# Antibody substitutions against ribosomal protein uL18

The target is large ribosomal subunit protein uL18 from Candidatus Saccharibacteria.

Target sequence: MNSLKKKIHNSNLRKNRVRAKISGTPERPRLSARISNLHVSAQIIDDTTHQTIASVTTVGQKTAKGNLTEKATWVGNEIAKKAKANKVKQVAFDRGDKKYHGRIKALADAARAGGLEF

Starting antibody Fv, each chain numbered sequentially: VH: EVQLVQSGAEVKKPGESLKISCKGSGYLSPSLIIAWVRQMPGKGLEWMGMIMVYFGTTRYSPSFQGQVTISADKSITTAYLQWSSLKASDTAMYYCARSDVSKDIPFEYWGQGTLVTVSS VL: DIVMTQTPLSSPVTLGQPASISCRSSQSLLDIFGENRLSWLQQRPGQPPRLLIYKASNRASGVPDRFSGSGAGTDFTLKISRVEAEDVGVYYCMQLLSAPYTFGGGTKVEIK

Folding the sequences together gives this model.
Amino acid sequence: MNSLKKKIHNSNLRKNRVRAKISGTPERPRLSARISNLHVSAQIIDDTTHQTIASVTTVGQKTAKGNLTEKATWVGNEIAKKAKANKVKQVAFDRGDKKYHGRIKALADAARAGGLEF
Amino acid sequence: EVQLVQSGAEVKKPGESLKISCKGSGYLSPSLIIAWVRQMPGKGLEWMGMIMVYFGTTRYSPSFQGQVTISADKSITTAYLQWSSLKASDTAMYYCARSDVSKDIPFEYWGQGTLVTVSS
Amino acid sequence: DIVMTQTPLSSPVTLGQPASISCRSSQSLLDIFGENRLSWLQQRPGQPPRLLIYKASNRASGVPDRFSGSGAGTDFTLKISRVEAEDVGVYYCMQLLSAPYTFGGGTKVEIK
Repeated sequence: MNSLKKKIHNSNLRKNRVRAKISGTPERPRLSARISNLHVSAQIIDDTTHQTIASVTTVGQKTAKGNLTEKATWVGNEIAKKAKANKVKQVAFDRGDKKYHGRIKALADAARAGGLEF
Repeated sequence: EVQLVQSGAEVKKPGESLKISCKGSGYLSPSLIIAWVRQMPGKGLEWMGMIMVYFGTTRYSPSFQGQVTISADKSITTAYLQWSSLKASDTAMYYCARSDVSKDIPFEYWGQGTLVTVSS
Repeated sequence: DIVMTQTPLSSPVTLGQPASISCRSSQSLLDIFGENRLSWLQQRPGQPPRLLIYKASNRASGVPDRFSGSGAGTDFTLKISRVEAEDVGVYYCMQLLSAPYTFGGGTKVEIK
């Protein structure tokens, strides 16, 4: 019981330390992207309040079709639309897992085409 | 094997409207971007703006914002550049160029150009 | 706006000799993925622009290996190892880091 709680707590501290290098504010929130084997998601996060301003996922989306790169492009376009609706223009981009570097670039390029600055 | 075919040359008077086209061949992809580039006589190149054809999302150079309209018909993979009221200073060659963000090769393909001449 | 400064304005070259074109940007073109967002275009007389080099050093499909790009950050170079008659034209650098995307003023390569 206590050992498991310490393990979970220490894991959370390590995750927080990694995220501290890229931190979102209300004026320039964090755009975080995640890619799994089948899906792409992105969030715009205000790290000062720990609130998600906008979120997009390909899970359950029939219109988000194609390979992971095409899904990443779709997510980039959609997160930029939601950012505009929430009056977010500038973001701090968190590129996530380097394993999917080209797909994260497609998401980022689509988000910039949609008007996000970073 | 990708082709961008632009509409033919135009001779117009000041105050007239104009819509020129750039038709792409091949598969329409969410990652497809068409940009418009102006080349005034004897001058260099100027990026005017772009459109993500699948989504209809546009972005303009500040120099051209409000001066032109960029649009697309994704059913025929065609982008458009449009003026509501031409000026003599709009006399130029207009190119379209294609980027595919999934390939990370910007402006890989170029149209043949559309010469627009605006004179009294 | 990122200003692109290109030198020389004109490069007359003897056939078979090298040519070198410089491009300088007003700020670094290195993106968050470590790629330099600079392209080189060729425009032959009476023709549309053609992509030669992208991401500073990658040759586009169908571009002969006598064309090479180098540089990083703010300073970039296009080299033609042995100029051929078909290389006559105007060469442009272009930044694709930040909209509005901007071009250098061009370098005219001609045979003397």

All structures and binding outcomes here are computed predictions, not experimental measurements.

## Round 1

Q: Heavy-chain Ser102, in CDR-H3, grazes target Thr69. What is your call on S102L: keep, cut or indifferent?

A: Cut; predicted binding worsens, and the start remains the running best. The variant has no reliable pose, so contacts cannot explain the loss.

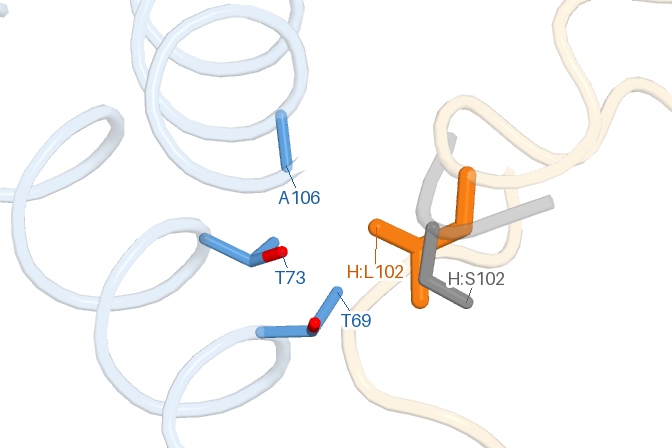
Heavy-chain S102L near target Thr69, Thr73 and Ala106, with the old side chain gray, the new one orange and target residues blue. These views use one predicted model apiece and draw its polar contacts as dashes; a bond that most other predictions lack is treated as absent in the text.

## Round 2

Q: Heavy-chain Pro30, in CDR-H1, lightly touches target Thr73. Would the antibody bind better or worse after P30I?

A: Better, by prediction, and this becomes the running best. Ile30 packs against target Glu70 and Trp74, while heavy-chain Arg59 gains a salt bridge to target Glu117. Isoleucine probably reaches nonpolar surface that the compact proline ring misses.

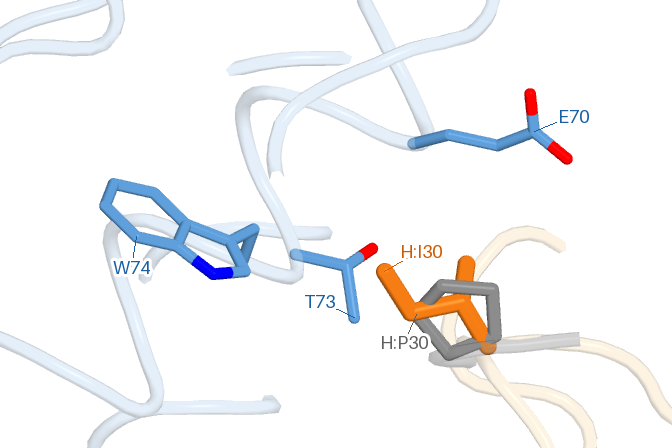
Heavy-chain P30I beside target Glu70, Thr73 and Trp74.

## Round 3

Q: Heavy-chain Ser31 (CDR-H1) brushes target Thr73, and heavy-chain Thr57 (CDR-H2) hydrogen-bonds to target Asn77. If we swap in S31I+T57F, does the antibody hold on any differently?

A: Yes, its predicted hold is far weaker, and neither substitution is kept. No dependable pose emerges. Losing the hydrogen bond may matter, but this pairing cannot separate the two effects.

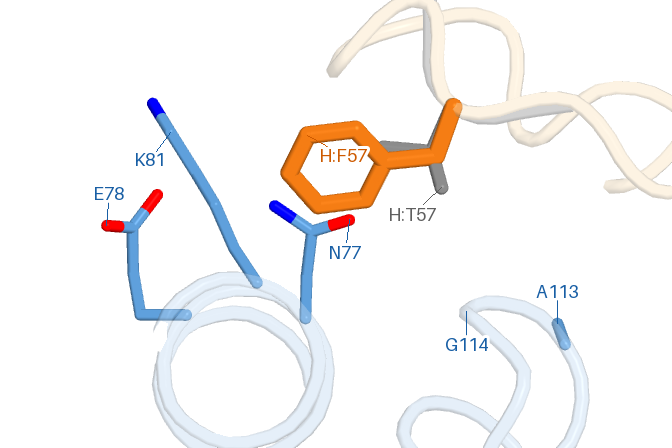
Heavy-chain T57F, laid onto the earlier design's pose, near target Asn77, Ala113 and Gly114.

## Round 4

Q: Heavy-chain Met50, in CDR-H2, rests against target Ala113. How would you summarise the binding consequence of M50V?

A: Greatly reduced predicted binding, so Met50 stays. The variant cannot be placed with confidence, though valine may simply be too short to reach the alanine.

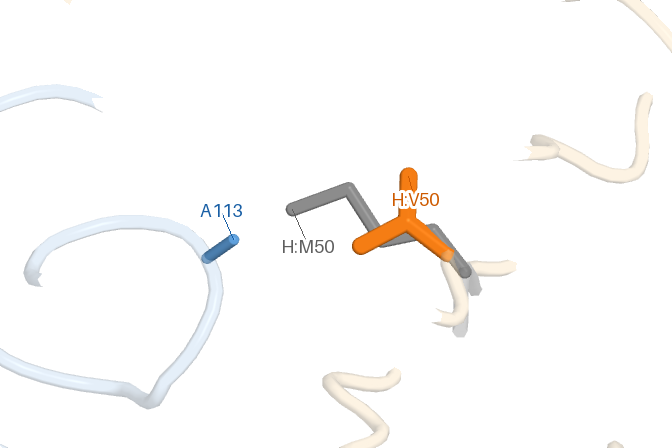
Heavy-chain M50V beside target Ala113.

## Round 5

Q: Heavy-chain Arg59, in CDR-H2, hydrogen-bonds to the target's Arg112 backbone, packs against its Gly115 and pairs with its Glu117. Light-chain Leu97, in CDR-L3, grazes target Arg112. Keep, cut or indifferent for R59M+L97M?

A: Indifferent; predicted binding is about flat, and the running best stands. Heavy-chain Met59 packs against target Ala113, while light-chain Met97 still only grazes target Arg112. New nonpolar packing may offset the lost polar contacts.

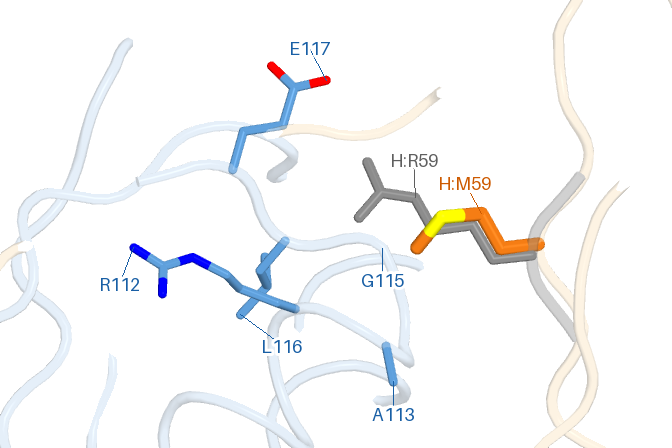
Heavy-chain R59M near target Arg112, Ala113, Gly115 and Glu117.

## Round 6

Q: Light-chain Leu97 makes only marginal contact with target Arg112. Would binding be better or worse after L97R?

A: Better in the prediction, so L97R joins the running best. Arg97 hydrogen-bonds to the backbone of target Phe118. That bond, which leucine's side chain cannot make, seems to outweigh sitting near the like charge of target Arg112.

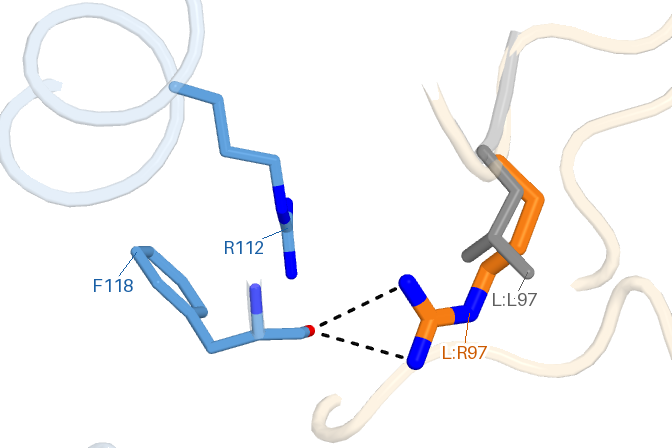
Light-chain L97R beside target Arg112 and Phe118.

## Round 7

Q: Heavy-chain Thr57 hydrogen-bonds to Asn77 on a target helix. If we swap in T57F alone, does the hold change?

A: Yes, the antibody is predicted to lose much of its hold, so Thr57 stays. Again there is no reliable pose, but this substitution evidently does harm without heavy-chain S31I. Phenylalanine lacks the hydroxyl and may be too bulky here.

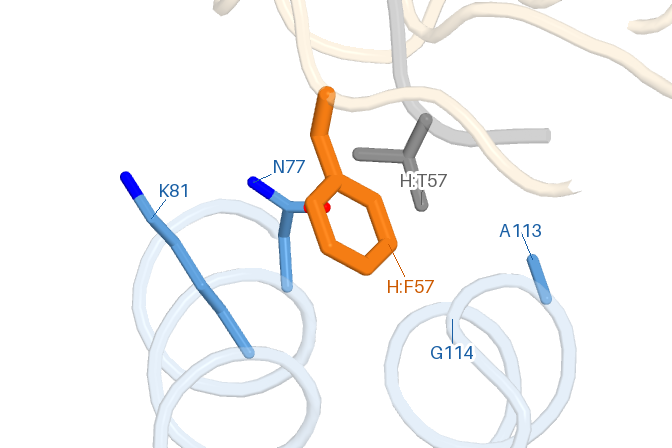
Heavy-chain T57F near target Asn77, Lys81, Ala113 and Gly114.

## Round 8

Q: Light-chain Phe33, in CDR-L1, nestles among target Arg95, Ile104, Lys105 and Ala108. What is the binding consequence of F33M?

A: Sharply reduced binding is predicted, and Phe33 is retained. Met33 packs only against target Arg95, and the salt bridge from light-chain Glu35 to target Lys105 disappears. A flexible side chain apparently cannot replace the broad, rigid ring, even though both are hydrophobic.

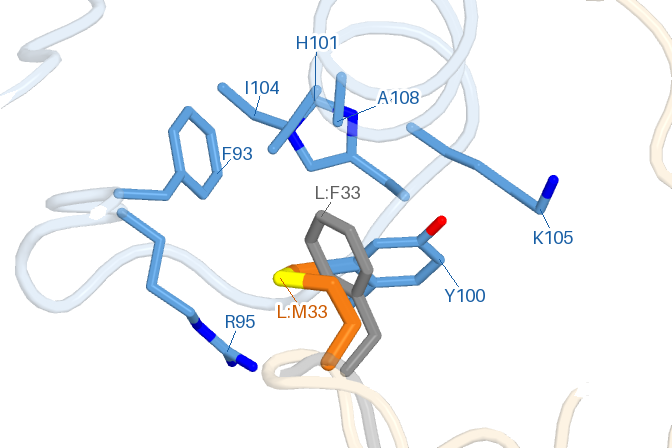
Light-chain F33M among target Arg95, Ile104, Lys105 and Ala108.

## Round 9

Q: Heavy-chain Met50 still packs against target Ala113, now with light-chain Arg97 present. What is your call on M50V in this setting?

A: Cut; computed binding worsens. Val50 scarcely reaches target Ala113, and light-chain Arg37 loses a salt bridge to target Asp109. This supports the idea that methionine's length matters.

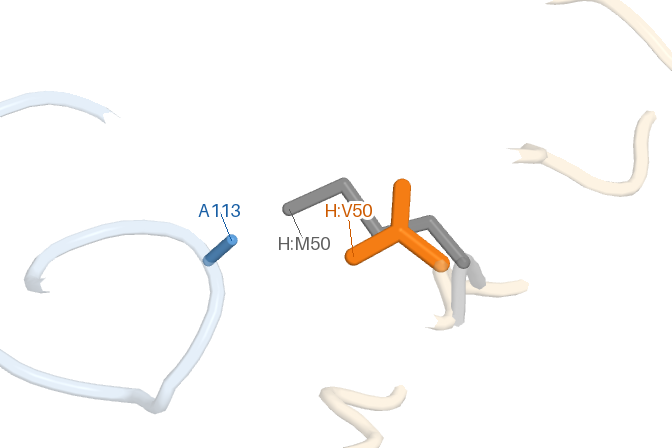
Heavy-chain M50V next to target Ala113.

## Round 10

Q: Heavy-chain Ile30 lies against target Glu70 and Trp74, and heavy-chain Phe55 (CDR-H2) against target Trp74 and Asn77. Better or worse after I30N+F55H?

A: Far worse, as modelled, and both are dropped. No trustworthy pose is available. More polar side chains plausibly cover target Trp74 poorly, though neither substitution can be blamed individually.

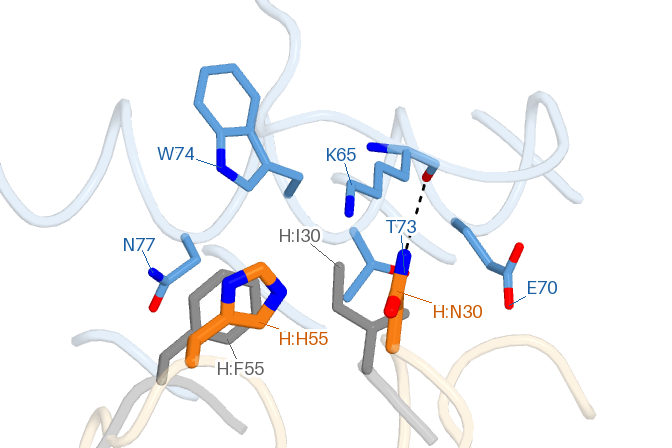
Heavy-chain I30N+F55H near target Glu70, Trp74 and Asn77.

## Round 11

Q: Heavy-chain Val101, in CDR-H3, packs against target Asp109. Light-chain Arg97 bonds to the target's Phe118 backbone, near its Arg112. Does V101Y+R97M alter the hold?

A: Yes, the predicted hold weakens, leaving the running best unchanged. Heavy-chain Tyr101 packs against target Asp109 and Ala113 and hydrogen-bonds to the Asp109 backbone. However, light-chain Met97 gives up the bond to target Phe118, and heavy-chain Arg59 loses its salt bridge. Either substitution could be responsible.

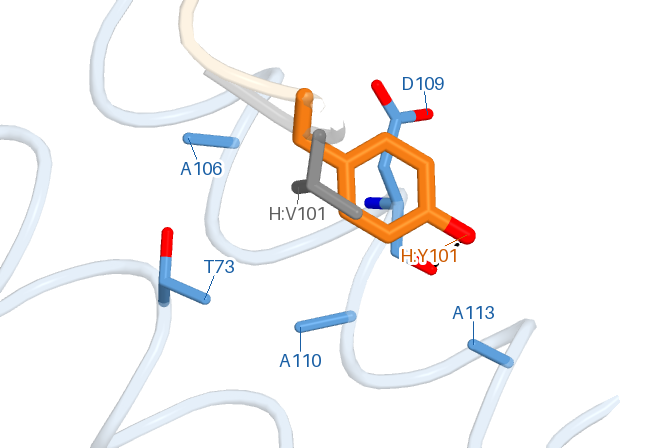
Heavy-chain V101Y near target Asp109, Ala110 and Ala113.

## Round 12

Q: Heavy-chain Val101 rests on target Asp109, while light-chain Gly34, in CDR-L1, has no consistent target contact. How would you summarise the effect of V101I+G34D?

A: Enhanced predicted binding, and both enter the running best. Heavy-chain Ile101 spans target Ala106, Asp109 and Ala110, and light-chain Asp34 just brushes target Arg95. Fuller helix packing and charge attraction may each help, but neither substitution is tested alone.

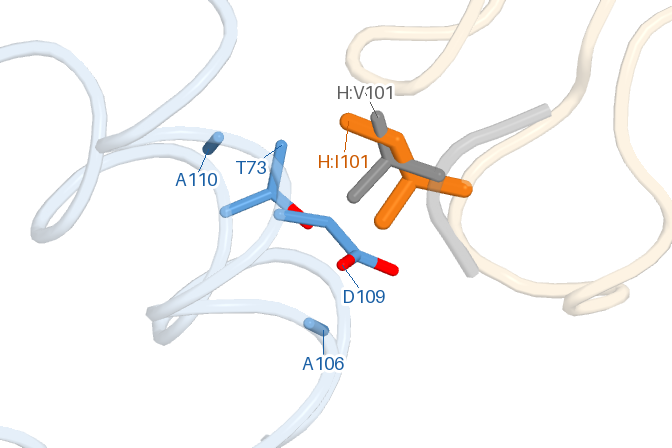
Heavy-chain V101I near target Ala106, Asp109 and Ala110.

## Round 13

Q: Heavy-chain Ile101 covers target Ala106, Asp109 and Ala110. Light-chain Lys55, in CDR-L2, sits near the like-charged target Lys105. Keep, cut or indifferent for I101Y+K55Q?

A: Cut; binding is expected to worsen. Heavy-chain Tyr101 trades target Ala106 for Ala113, and light-chain Gln55 only skims target Lys105. Any relief of charge repulsion seems too small to compensate for the altered packing.

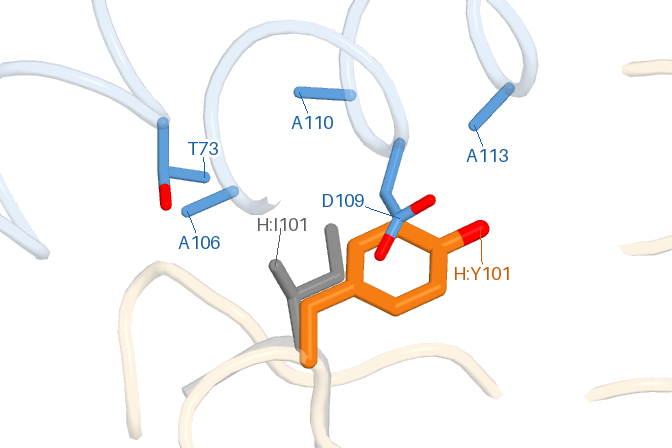
Heavy-chain I101Y near target Ala106, Asp109, Ala110 and Ala113.

## Round 14

Q: Light-chain Phe33 contacts target Arg95, Ile104, Lys105 and Ala108, and light-chain Arg97 bonds to the target's Phe118 backbone. Would binding be better or worse after F33K+R97S?

A: Much worse, by prediction, so the running best stands. Lys33 packs only against target Lys105, Ser97 makes no lasting contact, and light-chain Ile32 loses its packing on target Phe118. The result fits the apparent value of both the ring and the hydrogen bond, without showing which matters more.

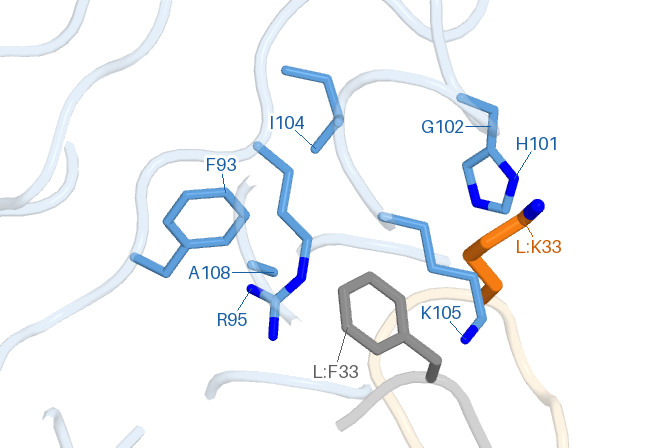
Light-chain F33K among target Arg95, Ile104, Lys105 and Ala108.

## Round 15

Q: Heavy-chain Ser99, in CDR-H3, has no stable target contact. If we swap in S99D, does the antibody hold on differently?

A: Not really; predicted binding is about the same, and Ser99 stays. Asp99 also makes no steady contact, so its charge probably finds no partner on the target.

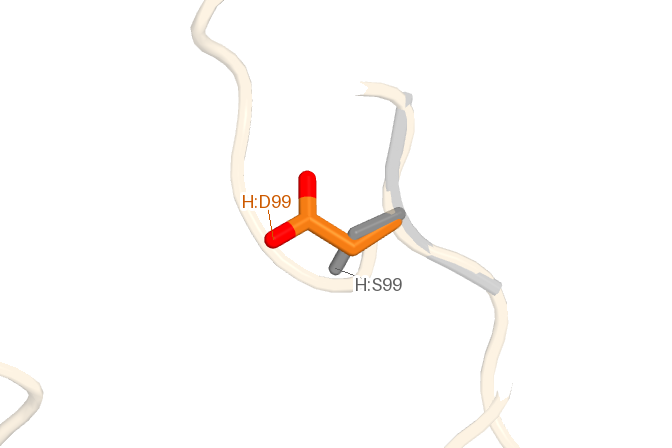
Heavy-chain S99D, with no target residue close enough to draw.

## Round 16

Q: Heavy-chain Ile101 lies along target Ala106, Asp109 and Ala110. What is the binding consequence of I101Y alone?

A: Reduced predicted binding, so Ile101 stays. Tyr101 hydrogen-bonds to the target's Asp109 backbone but leaves its Ala106, and heavy-chain Ile30 shifts from target Trp74 to Thr73. The large ring may disturb the fit by more than its hydrogen bond repays.

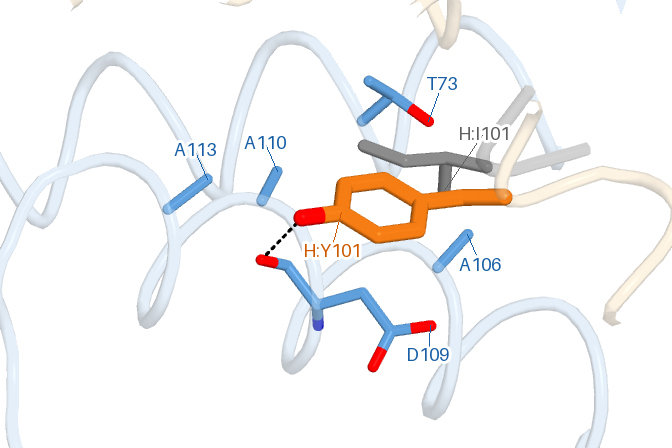
Heavy-chain I101Y near target Thr73, Ala106, Asp109 and Ala110.

## The overall best design

The best design carries heavy-chain P30I+V101I and light-chain G34D+L97R, and its predicted binding is far better than the start's.

Final sequence: VH: EVQLVQSGAEVKKPGESLKISCKGSGYLSISLIIAWVRQMPGKGLEWMGMIMVYFGTTRYSPSFQGQVTISADKSITTAYLQWSSLKASDTAMYYCARSDISKDIPFEYWGQGTLVTVSS VL: DIVMTQTPLSSPVTLGQPASISCRSSQSLLDIFDENRLSWLQQRPGQPPRLLIYKASNRASGVPDRFSGSGAGTDFTLKISRVEAEDVGVYYCMQLRSAPYTFGGGTKVEIK

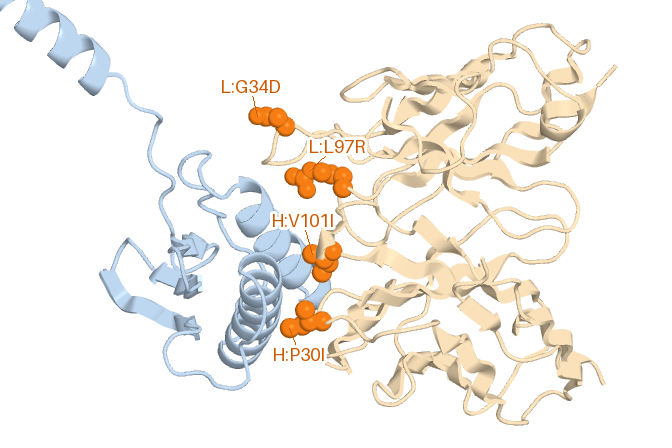
The final complex, with the target pale blue, the antibody pale orange and side chains that differ from the start as orange spheres.

## What this target wants from a binder

On the target's helices, the predictions favor well-sized nonpolar side chains: heavy-chain Ile30 against target Trp74, heavy-chain Met50 reaching target Ala113, and heavy-chain Ile101 along target Ala106, Asp109 and Ala110. They also favor small, hydrogen-bonding heavy-chain Thr57 beside target Asn77. Heavy-chain Phe55 appears useful on target Trp74, although it is never varied alone.

On the light chain, they favor aromatic Phe33 among target Arg95, Ile104, Lys105 and Ala108, and a long hydrogen-bond donor, Arg97, reaching the target's Phe118 backbone.

The predictions argue against aromatic bulk at heavy-chain positions 57 and 101, shortening heavy-chain Met50, removing the light-chain Phe33 ring, and making both partners of target Trp74 polar. Close fit appears to matter more than removing every nearby like charge.